# An antibody Fv against a PadR family transcriptional regulator

The surface covered by this antibody Fv lay on a PadR family transcriptional regulator from Bacillota. It comprised a helical face mixing leucines with polar side chains, a loop bearing an arginine and a proline, and neighboring strands that presented a valine and a glutamate.

Target sequence: MAKSSPYESGELTESIFLILLVLTRPTYGYRIMQQLKDMIDDVIVGPATMYTTLKKMKDAGWISEVSEDEGRILYEITQKGQKILLLDYQKKKNVMGLAKAFLEEEQ

Starting design: VH: EVQLVESGGNLVQPGGSLRLSCEVSGFTLSSYRMSWVRQAPGQGLEWLSIIRYAGRTNYAESVKDRFTISRPDSKNTLYLQMNSLRAEDTGTYFCARLDGDVLPSFGVWGQGTTVTVSS VL: DIQMTQSPSSLSASVGDRVTITCQASQDISLFLNWYQQKPGKAPKLLIYGASNLHTGVSSKFSGSGSGTHFTLTISSLQPEDIATYYCQQTDLFTSSFGGGTKVEIK

Folding the sequences together gives this model.
Amino acid sequence: MAKSSPYESGELTESIFLILLVLTRPTYGYRIMQQLKDMIDDVIVGPATMYTTLKKMKDAGWISEVSEDEGRILYEITQKGQKILLLDYQKKKNVMGLAKAFLEEEQ
Amino acid sequence: EVQLVESGGNLVQPGGSLRLSCEVSGFTLSSYRMSWVRQAPGQGLEWLSIIRYAGRTNYAESVKDRFTISRPDSKNTLYLQMNSLRAEDTGTYFCARLDGDVLPSFGVWGQGTTVTVSS
Amino acid sequence: DIQMTQSPSSLSASVGDRVTITCQASQDISLFLNWYQQKPGKAPKLLIYGASNLHTGVSSKFSGSGSGTHFTLTISSLQPEDIATYYCQQTDLFTSSFGGGTKVEIK
């Protein structure tokens, strides 16, 4: 099994995970980068990477275009995208739980 | 401070219509997903509908085509329009606020309004 | 559509008993599982969200566990004020369904 793409494996990159989080609420494509910066200071996603990522996420059925107004596309997570997001959240939570056992000693 | 108050429950005949209201206070209605849930006498809870951001809605199959959830802009009132009412629609109707964008839950409930559908 | 099956439909236990209520989902719902308490004539009250997170102001006698398809609610020491019907709920951002409820009584 070749798992080279998050859209085939469901193993999300950090940027994809964060974009899905933002899109749990309808968000215009041109505003996503600013919202990420407002939420997480050290996350920088360039315009080309953002729009390429949005196209791939849309093609995978993880997000949809809710409306289009004067060239402004409003995106929102789909039901499929929400399931993908939560599955990856669970994987991340399990990894952090394992890391906690190694990094924090019980008293 | 956060409150949901349902009203508009009444006695109606089968085939009739009724509009329920849920007045909210202590928060901005449009900033949250909102839902209606009903409970027939002596029975369990039944989810009916959700209104999400940007006016998007979903319905339980049992009420799809007969019920409409709405919240007009600039008002802090959620509505449930119920048409073609049947005896099995009898029950207490609650509005609920959904909290959380990733792990949603019905964190705030009203006290309910009673609808009776009877000849 | 997702069906939620609660067990038992009713139970009777003594004061001080540990009580366990189970909830089974017809398909994998990850952590999309909440628990509510409802007393006669009252609105439901959220106890647990996301399978295991205690809602603000809820007693730590309540705890939740599970993921995927099998979930439990535990009351560590049953008291008279815990007489109620308990509901599990599957919900994502789009749809929801409730279990049939578990009526808890004291012997």

All structures and outcomes described here were computed, and none was measured in an experiment. Binder residues carry the prefix VH or VL and are numbered sequentially along each chain.

In the starting model, VH covered the target's Arg25 and Pro26 loop and the strand residues Val66 and Glu76, while VL lay mainly along the target helix bearing Gln79, Gln82, Leu86 and Gln90. Each round began from the best design up to that point, called the parent sequence.

## The helical face and the adjoining loop

Round 1 changed VL serine 30 to aspartate and VL threonine 95 to asparagine, and the predicted outcome was a loss of binding. The original residues had only grazed target Leu86 and Gln79, respectively. The variant could not be placed reliably on the target, and such faint contacts did not explain the loss. Neither mutation was kept.

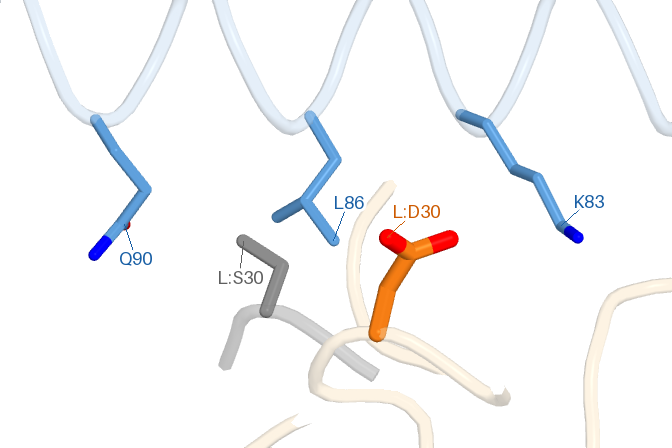
VL serine 30 to aspartate beside target Lys83, Leu86 and Gln90, with the old side chain in gray, the new one in orange and target residues in blue. Throughout, dashed lines are the polar contacts of just the one model drawn; the text goes by what most predictions agree on, which may be fewer bonds.

Round 2 combined VH aspartate 101 to asparagine, VH valine 102 to threonine and VL leucine 93 to lysine. Scoring suggested far poorer binding, and the parent sequence stood. VH Asp101 had formed a salt bridge with target Arg25, VH Val102 had brushed the helices, and VL Leu93 had rested against target Thr24 and Gln82. No dependable model of the complex emerged. Removing the charge or making the nonpolar positions polar could each have been responsible.

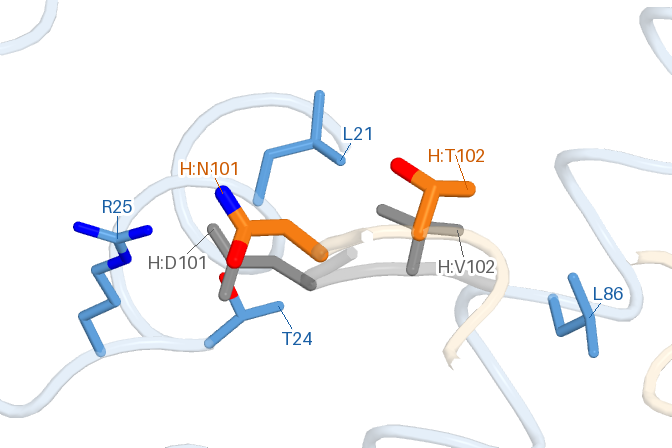
VH valine 102 to threonine and VH aspartate 101 to asparagine, overlaid on the earlier pose near target Leu21, Thr24, Arg25 and Leu86.

In round 3, changing VL leucine 31 to histidine was expected to leave binding essentially untouched. Both side chains lay against target Gln90, suggesting that this contact accepted an aliphatic group or a polar ring about equally. The parent sequence retained leucine.

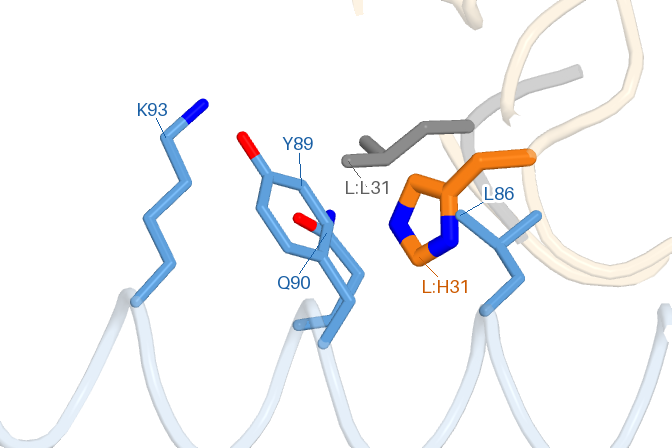
VL leucine 31 to histidine near target Leu86, Tyr89, Gln90 and Lys93.

Round 4 paired VL leucine 31 to histidine with VL asparagine 53 to aspartate, and the computed outcome was a gain in binding. VL His31 again met target Gln90. VL Asn53, in CDR-L2, had lacked a steady partner, whereas the similarly sized but negatively charged aspartate formed a salt bridge with target Lys93. Because histidine alone had made little difference, this charge pair was the likely source of the gain. Both mutations entered the parent sequence.

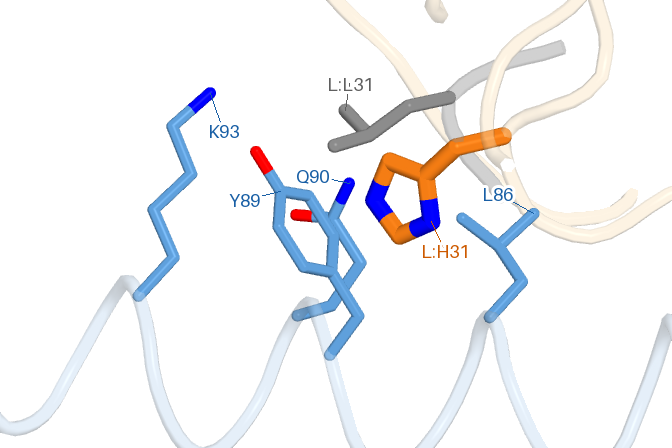
VL leucine 31 to histidine in the round 4 variant, with target Leu86, Tyr89, Gln90 and Lys93.

Round 5 changed VL aspartate 92 to alanine, and scoring pointed to much poorer binding. The aspartate, in CDR-L3, had hydrogen-bonded to target Gln79. Alanine's methyl group could not do so and merely skimmed target Gln82. The hydrogen bond from VH Arg33 to the backbone of target Thr24 also disappeared, so the aspartate may have helped seat the Fv as a whole. The mutation was discarded.

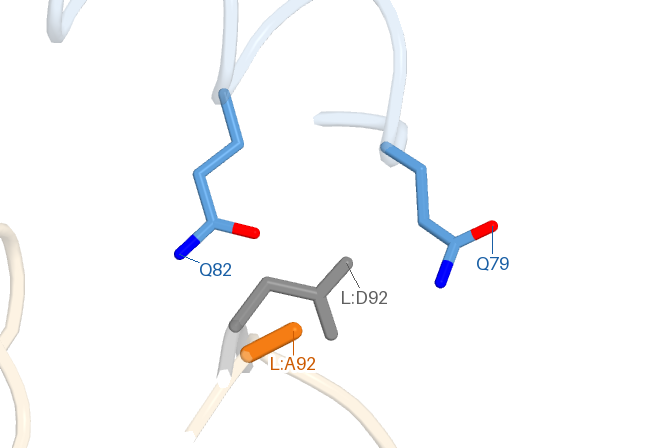
VL aspartate 92 to alanine beside target Gln79 and Gln82.

## CDR-H2 over the strands and loop

In round 6, the mutation of VH arginine 56 to glycine was predicted to compromise binding. Arginine's long side chain had lain against target Val66 and ended in a salt bridge with target Glu76. Glycine made no lasting contact, and losing both packing and charge probably accounted for the result. Arginine stayed.

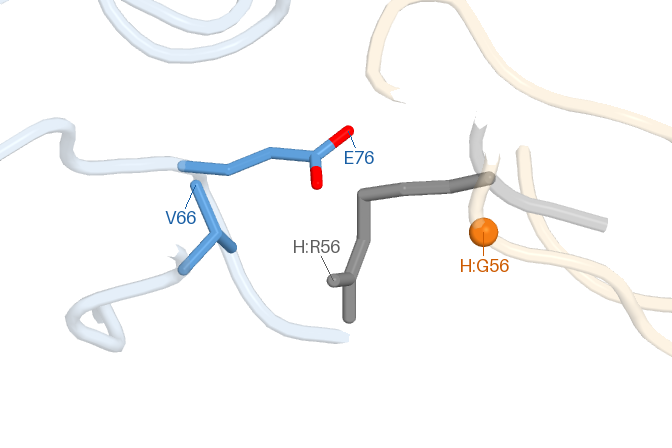
VH arginine 56 to glycine beside target Val66 and Glu76.

Round 7 changed VH tyrosine 53 to serine, with a loss of binding as the modelled outcome. The aromatic ring had covered target Arg25 and Pro26, while serine scarcely reached the proline. This loop seemed to favor a broad surface that a small polar side chain could not supply, and the mutation was dropped.

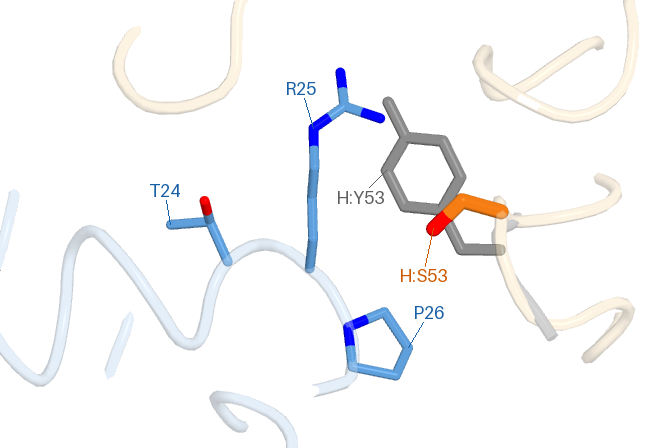
VH tyrosine 53 to serine near target Thr24, Arg25 and Pro26.

Round 8 combined VH arginine 52 to serine, VH arginine 56 to phenylalanine and VL phenylalanine 32 to glutamate. Scoring suggested far weaker binding, and none was retained. Both arginines had formed salt bridges with target Glu76, and VL Phe32 had leaned on target Gln82, Lys83 and Leu86. Depriving Glu76 of its positive partners was a plausible cause, although the variant's position was uncertain and no mutation could be blamed separately.

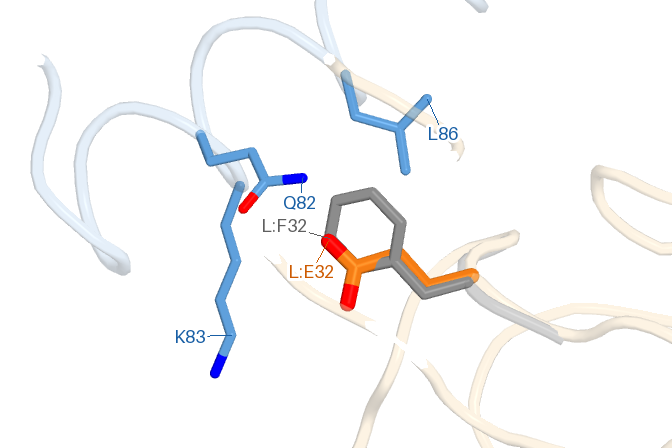
VL phenylalanine 32 to glutamate, overlaid on the earlier pose beside target Gln82, Lys83 and Leu86.

## CDR-L1, CDR-H1 and their neighbors

In round 9, changing VL phenylalanine 32 to glutamine was expected to improve binding. Glutamine preserved the packing against target Leu86 but gave up that against Gln82 and Lys83, so the contacts alone did not explain the gain. A flexible, neutral amide may have suited this partly polar stretch of helix better than a bulky ring. VL Gln32 joined the parent sequence.

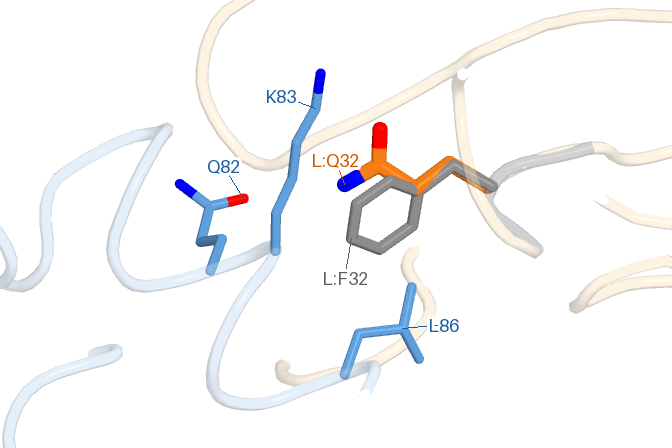
VL phenylalanine 32 to glutamine beside target Gln82, Lys83 and Leu86.

Round 10 changed VL histidine 31 to glutamate and VL aspartate 92 to lysine, and the predicted outcome was a large loss of binding. VL His31 had rested on target Gln90, and VL Asp92 had hydrogen-bonded to target Gln79. The variant had no convincing placement. Round 5 made removal of the aspartate the stronger suspect, though the glutamate could have contributed. Both mutations were rejected.

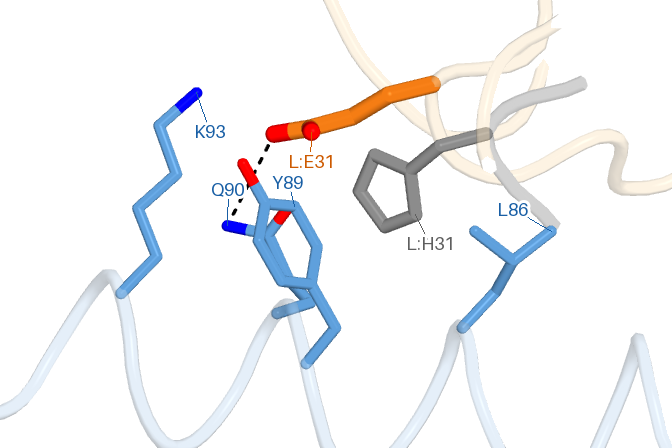
VL histidine 31 to glutamate near target Leu86, Tyr89, Gln90 and Lys93.

Round 11 paired VH arginine 33 to tyrosine with VL serine 30 to tryptophan, and scoring indicated much poorer binding. The arginine had hydrogen-bonded to the backbone of target Thr24, while the serine had lightly touched target Leu86. Either large ring might have been hard to accommodate, but without a trustworthy structure the cause remained open. The parent sequence was unchanged.

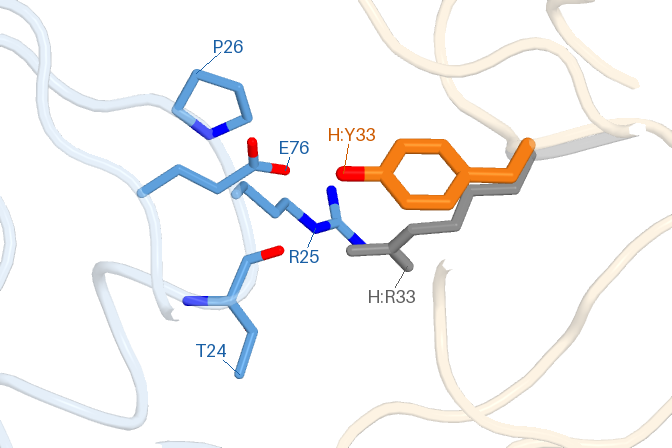
VH arginine 33 to tyrosine, overlaid on the earlier pose near target Thr24, Arg25, Pro26 and Glu76.

In round 12, VH serine 31 to isoleucine, VH arginine 52 to lysine and VL leucine 93 to asparagine were together predicted to compromise binding severely. VH Ile31, like the serine, only grazed target Arg25. VH Lys52 kept a positive charge yet lost the salt bridge to target Glu76, perhaps for want of arginine's reach. VL Asn93 hydrogen-bonded to target Gln82 but lacked leucine's packing against that residue and Thr24.

New contacts appeared elsewhere: VH Tyr53 hydrogen-bonded to target Arg25, the VH Asp101 backbone bonded to target Gln82, and VL His31 met target Leu86. These apparently did not compensate, and the variant was set aside.

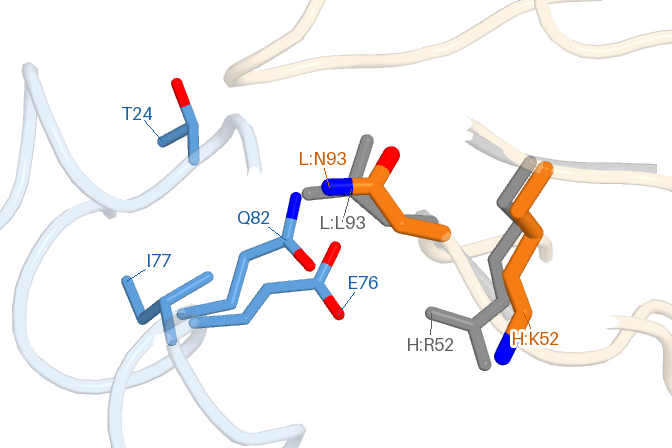
VL leucine 93 to asparagine and VH arginine 52 to lysine, with target Thr24, Glu76, Ile77 and Gln82.

## CDR-H3 and CDR-L3

Round 13 combined VH arginine 33 to serine, VH valine 102 to isoleucine and VL phenylalanine 94 to tyrosine. The computed outcome was no real change in binding. VH Val102 had by now settled against target Tyr89, and the larger isoleucine also engaged Leu21 and Leu86. VL Tyr94 kept the ring's contacts with target Thr78, Gln79 and Gln82, added packing and a hydrogen bond at Glu76, and bonded to the Ile77 backbone. VH Ser33, however, lost the bond to the target Thr24 backbone. Gains and losses may have cancelled, and the parent sequence stood.

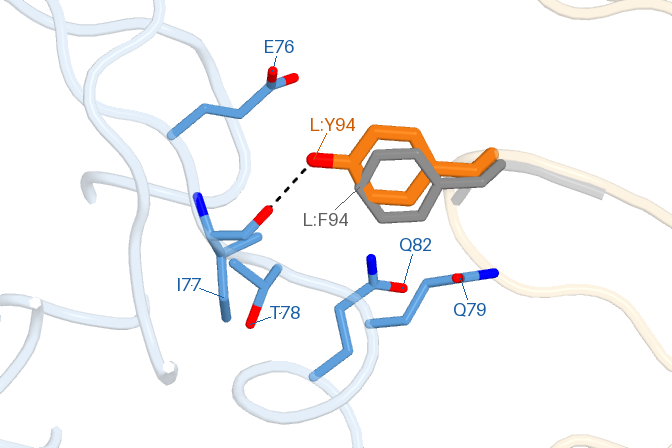
VL phenylalanine 94 to tyrosine among target Glu76, Ile77, Thr78, Gln79 and Gln82.

Round 14 brought together VH aspartate 101 to glycine, VL aspartate 92 to serine and VL phenylalanine 94 to tyrosine. Scoring suggested far poorer binding, and none was carried forward. VH Asp101 had touched target Thr24 and paired with Arg25, while VL Asp92 had bonded to target Gln79. The new contacts could not be modelled with confidence, but the missing aspartates were likelier causes than the tyrosine, which had been accommodated in round 13.

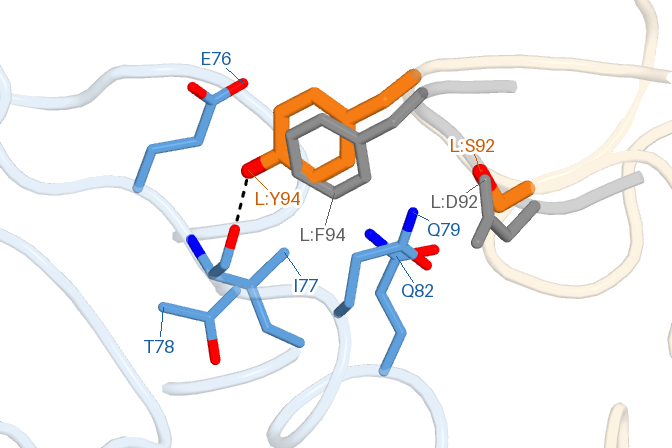
VL phenylalanine 94 to tyrosine and VL aspartate 92 to serine near target Glu76, Ile77, Thr78, Gln79 and Gln82.

In round 15, VH tyrosine 53 to phenylalanine, VH valine 102 to isoleucine and VL phenylalanine 94 to tyrosine were together expected to improve binding, and all were kept. VH Phe53 still covered target Arg25 and Pro26, and VH Ile102 again extended the packing from target Tyr89 to Leu21 and Leu86. VL Tyr94 no longer lay against target Thr78, but stayed on Gln79 and Gln82 and hydrogen-bonded to the Ile77 backbone. VL Asp92 also gained packing against target Gln79.

Unlike in round 13, VH Arg33 remained bonded to the target Thr24 backbone, although it now sat near the like charge of target Arg25. That bond or the new phenylalanine could have separated the two outcomes.

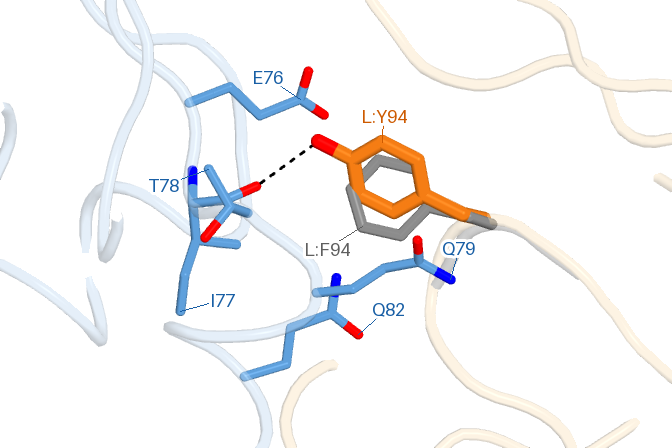
VL phenylalanine 94 to tyrosine in the round 15 variant, with target Glu76, Ile77, Thr78, Gln79 and Gln82.

## The whole interface

The best design came from round 15 and was predicted to bind far better than the start. It carried VH Phe53 and Ile102 together with VL His31, Gln32, Asp53 and Tyr94.

Final design: VH: EVQLVESGGNLVQPGGSLRLSCEVSGFTLSSYRMSWVRQAPGQGLEWLSIIRFAGRTNYAESVKDRFTISRPDSKNTLYLQMNSLRAEDTGTYFCARLDGDILPSFGVWGQGTTVTVSS VL: DIQMTQSPSSLSASVGDRVTITCQASQDISHQLNWYQQKPGKAPKLLIYGASDLHTGVSSKFSGSGSGTHFTLTISSLQPEDIATYYCQQTDLYTSSFGGGTKVEIK

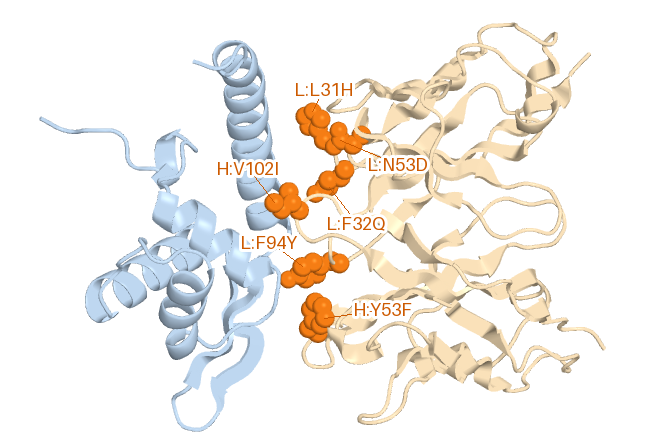
The final complex, with the target in pale blue, the binder in pale orange and side chains that differ from the start as orange spheres.

The predictions favored matched charges and hydrogen bonds across the site: VH Asp101 for target Arg25, VH Arg52 for target Glu76, VL Asp53 for target Lys93, VL Asp92 for target Gln79 and VH Arg33 for the target Thr24 backbone. VH Arg56 was preferred to glycine, although in the final model it retained only its packing against target Val66.

They also favored an aromatic ring at VH 53 over the target loop, aliphatic side chains at VH 102, VH 103 and VL 93 against the helices, glutamine at VL 32, and a tyrosine at VL 94 able to reach the target backbone. Several of these preferences rested on combined mutations, and that for VH Leu103 only on its contact with target Leu86. The clearest changes to avoid were removing VL Asp92 and cutting VH 53 or VH 56 down to a very small residue. Combinations that replaced VH Arg52 or VH Asp101, or made VL 93 polar, were also consistently predicted to bind far more weakly.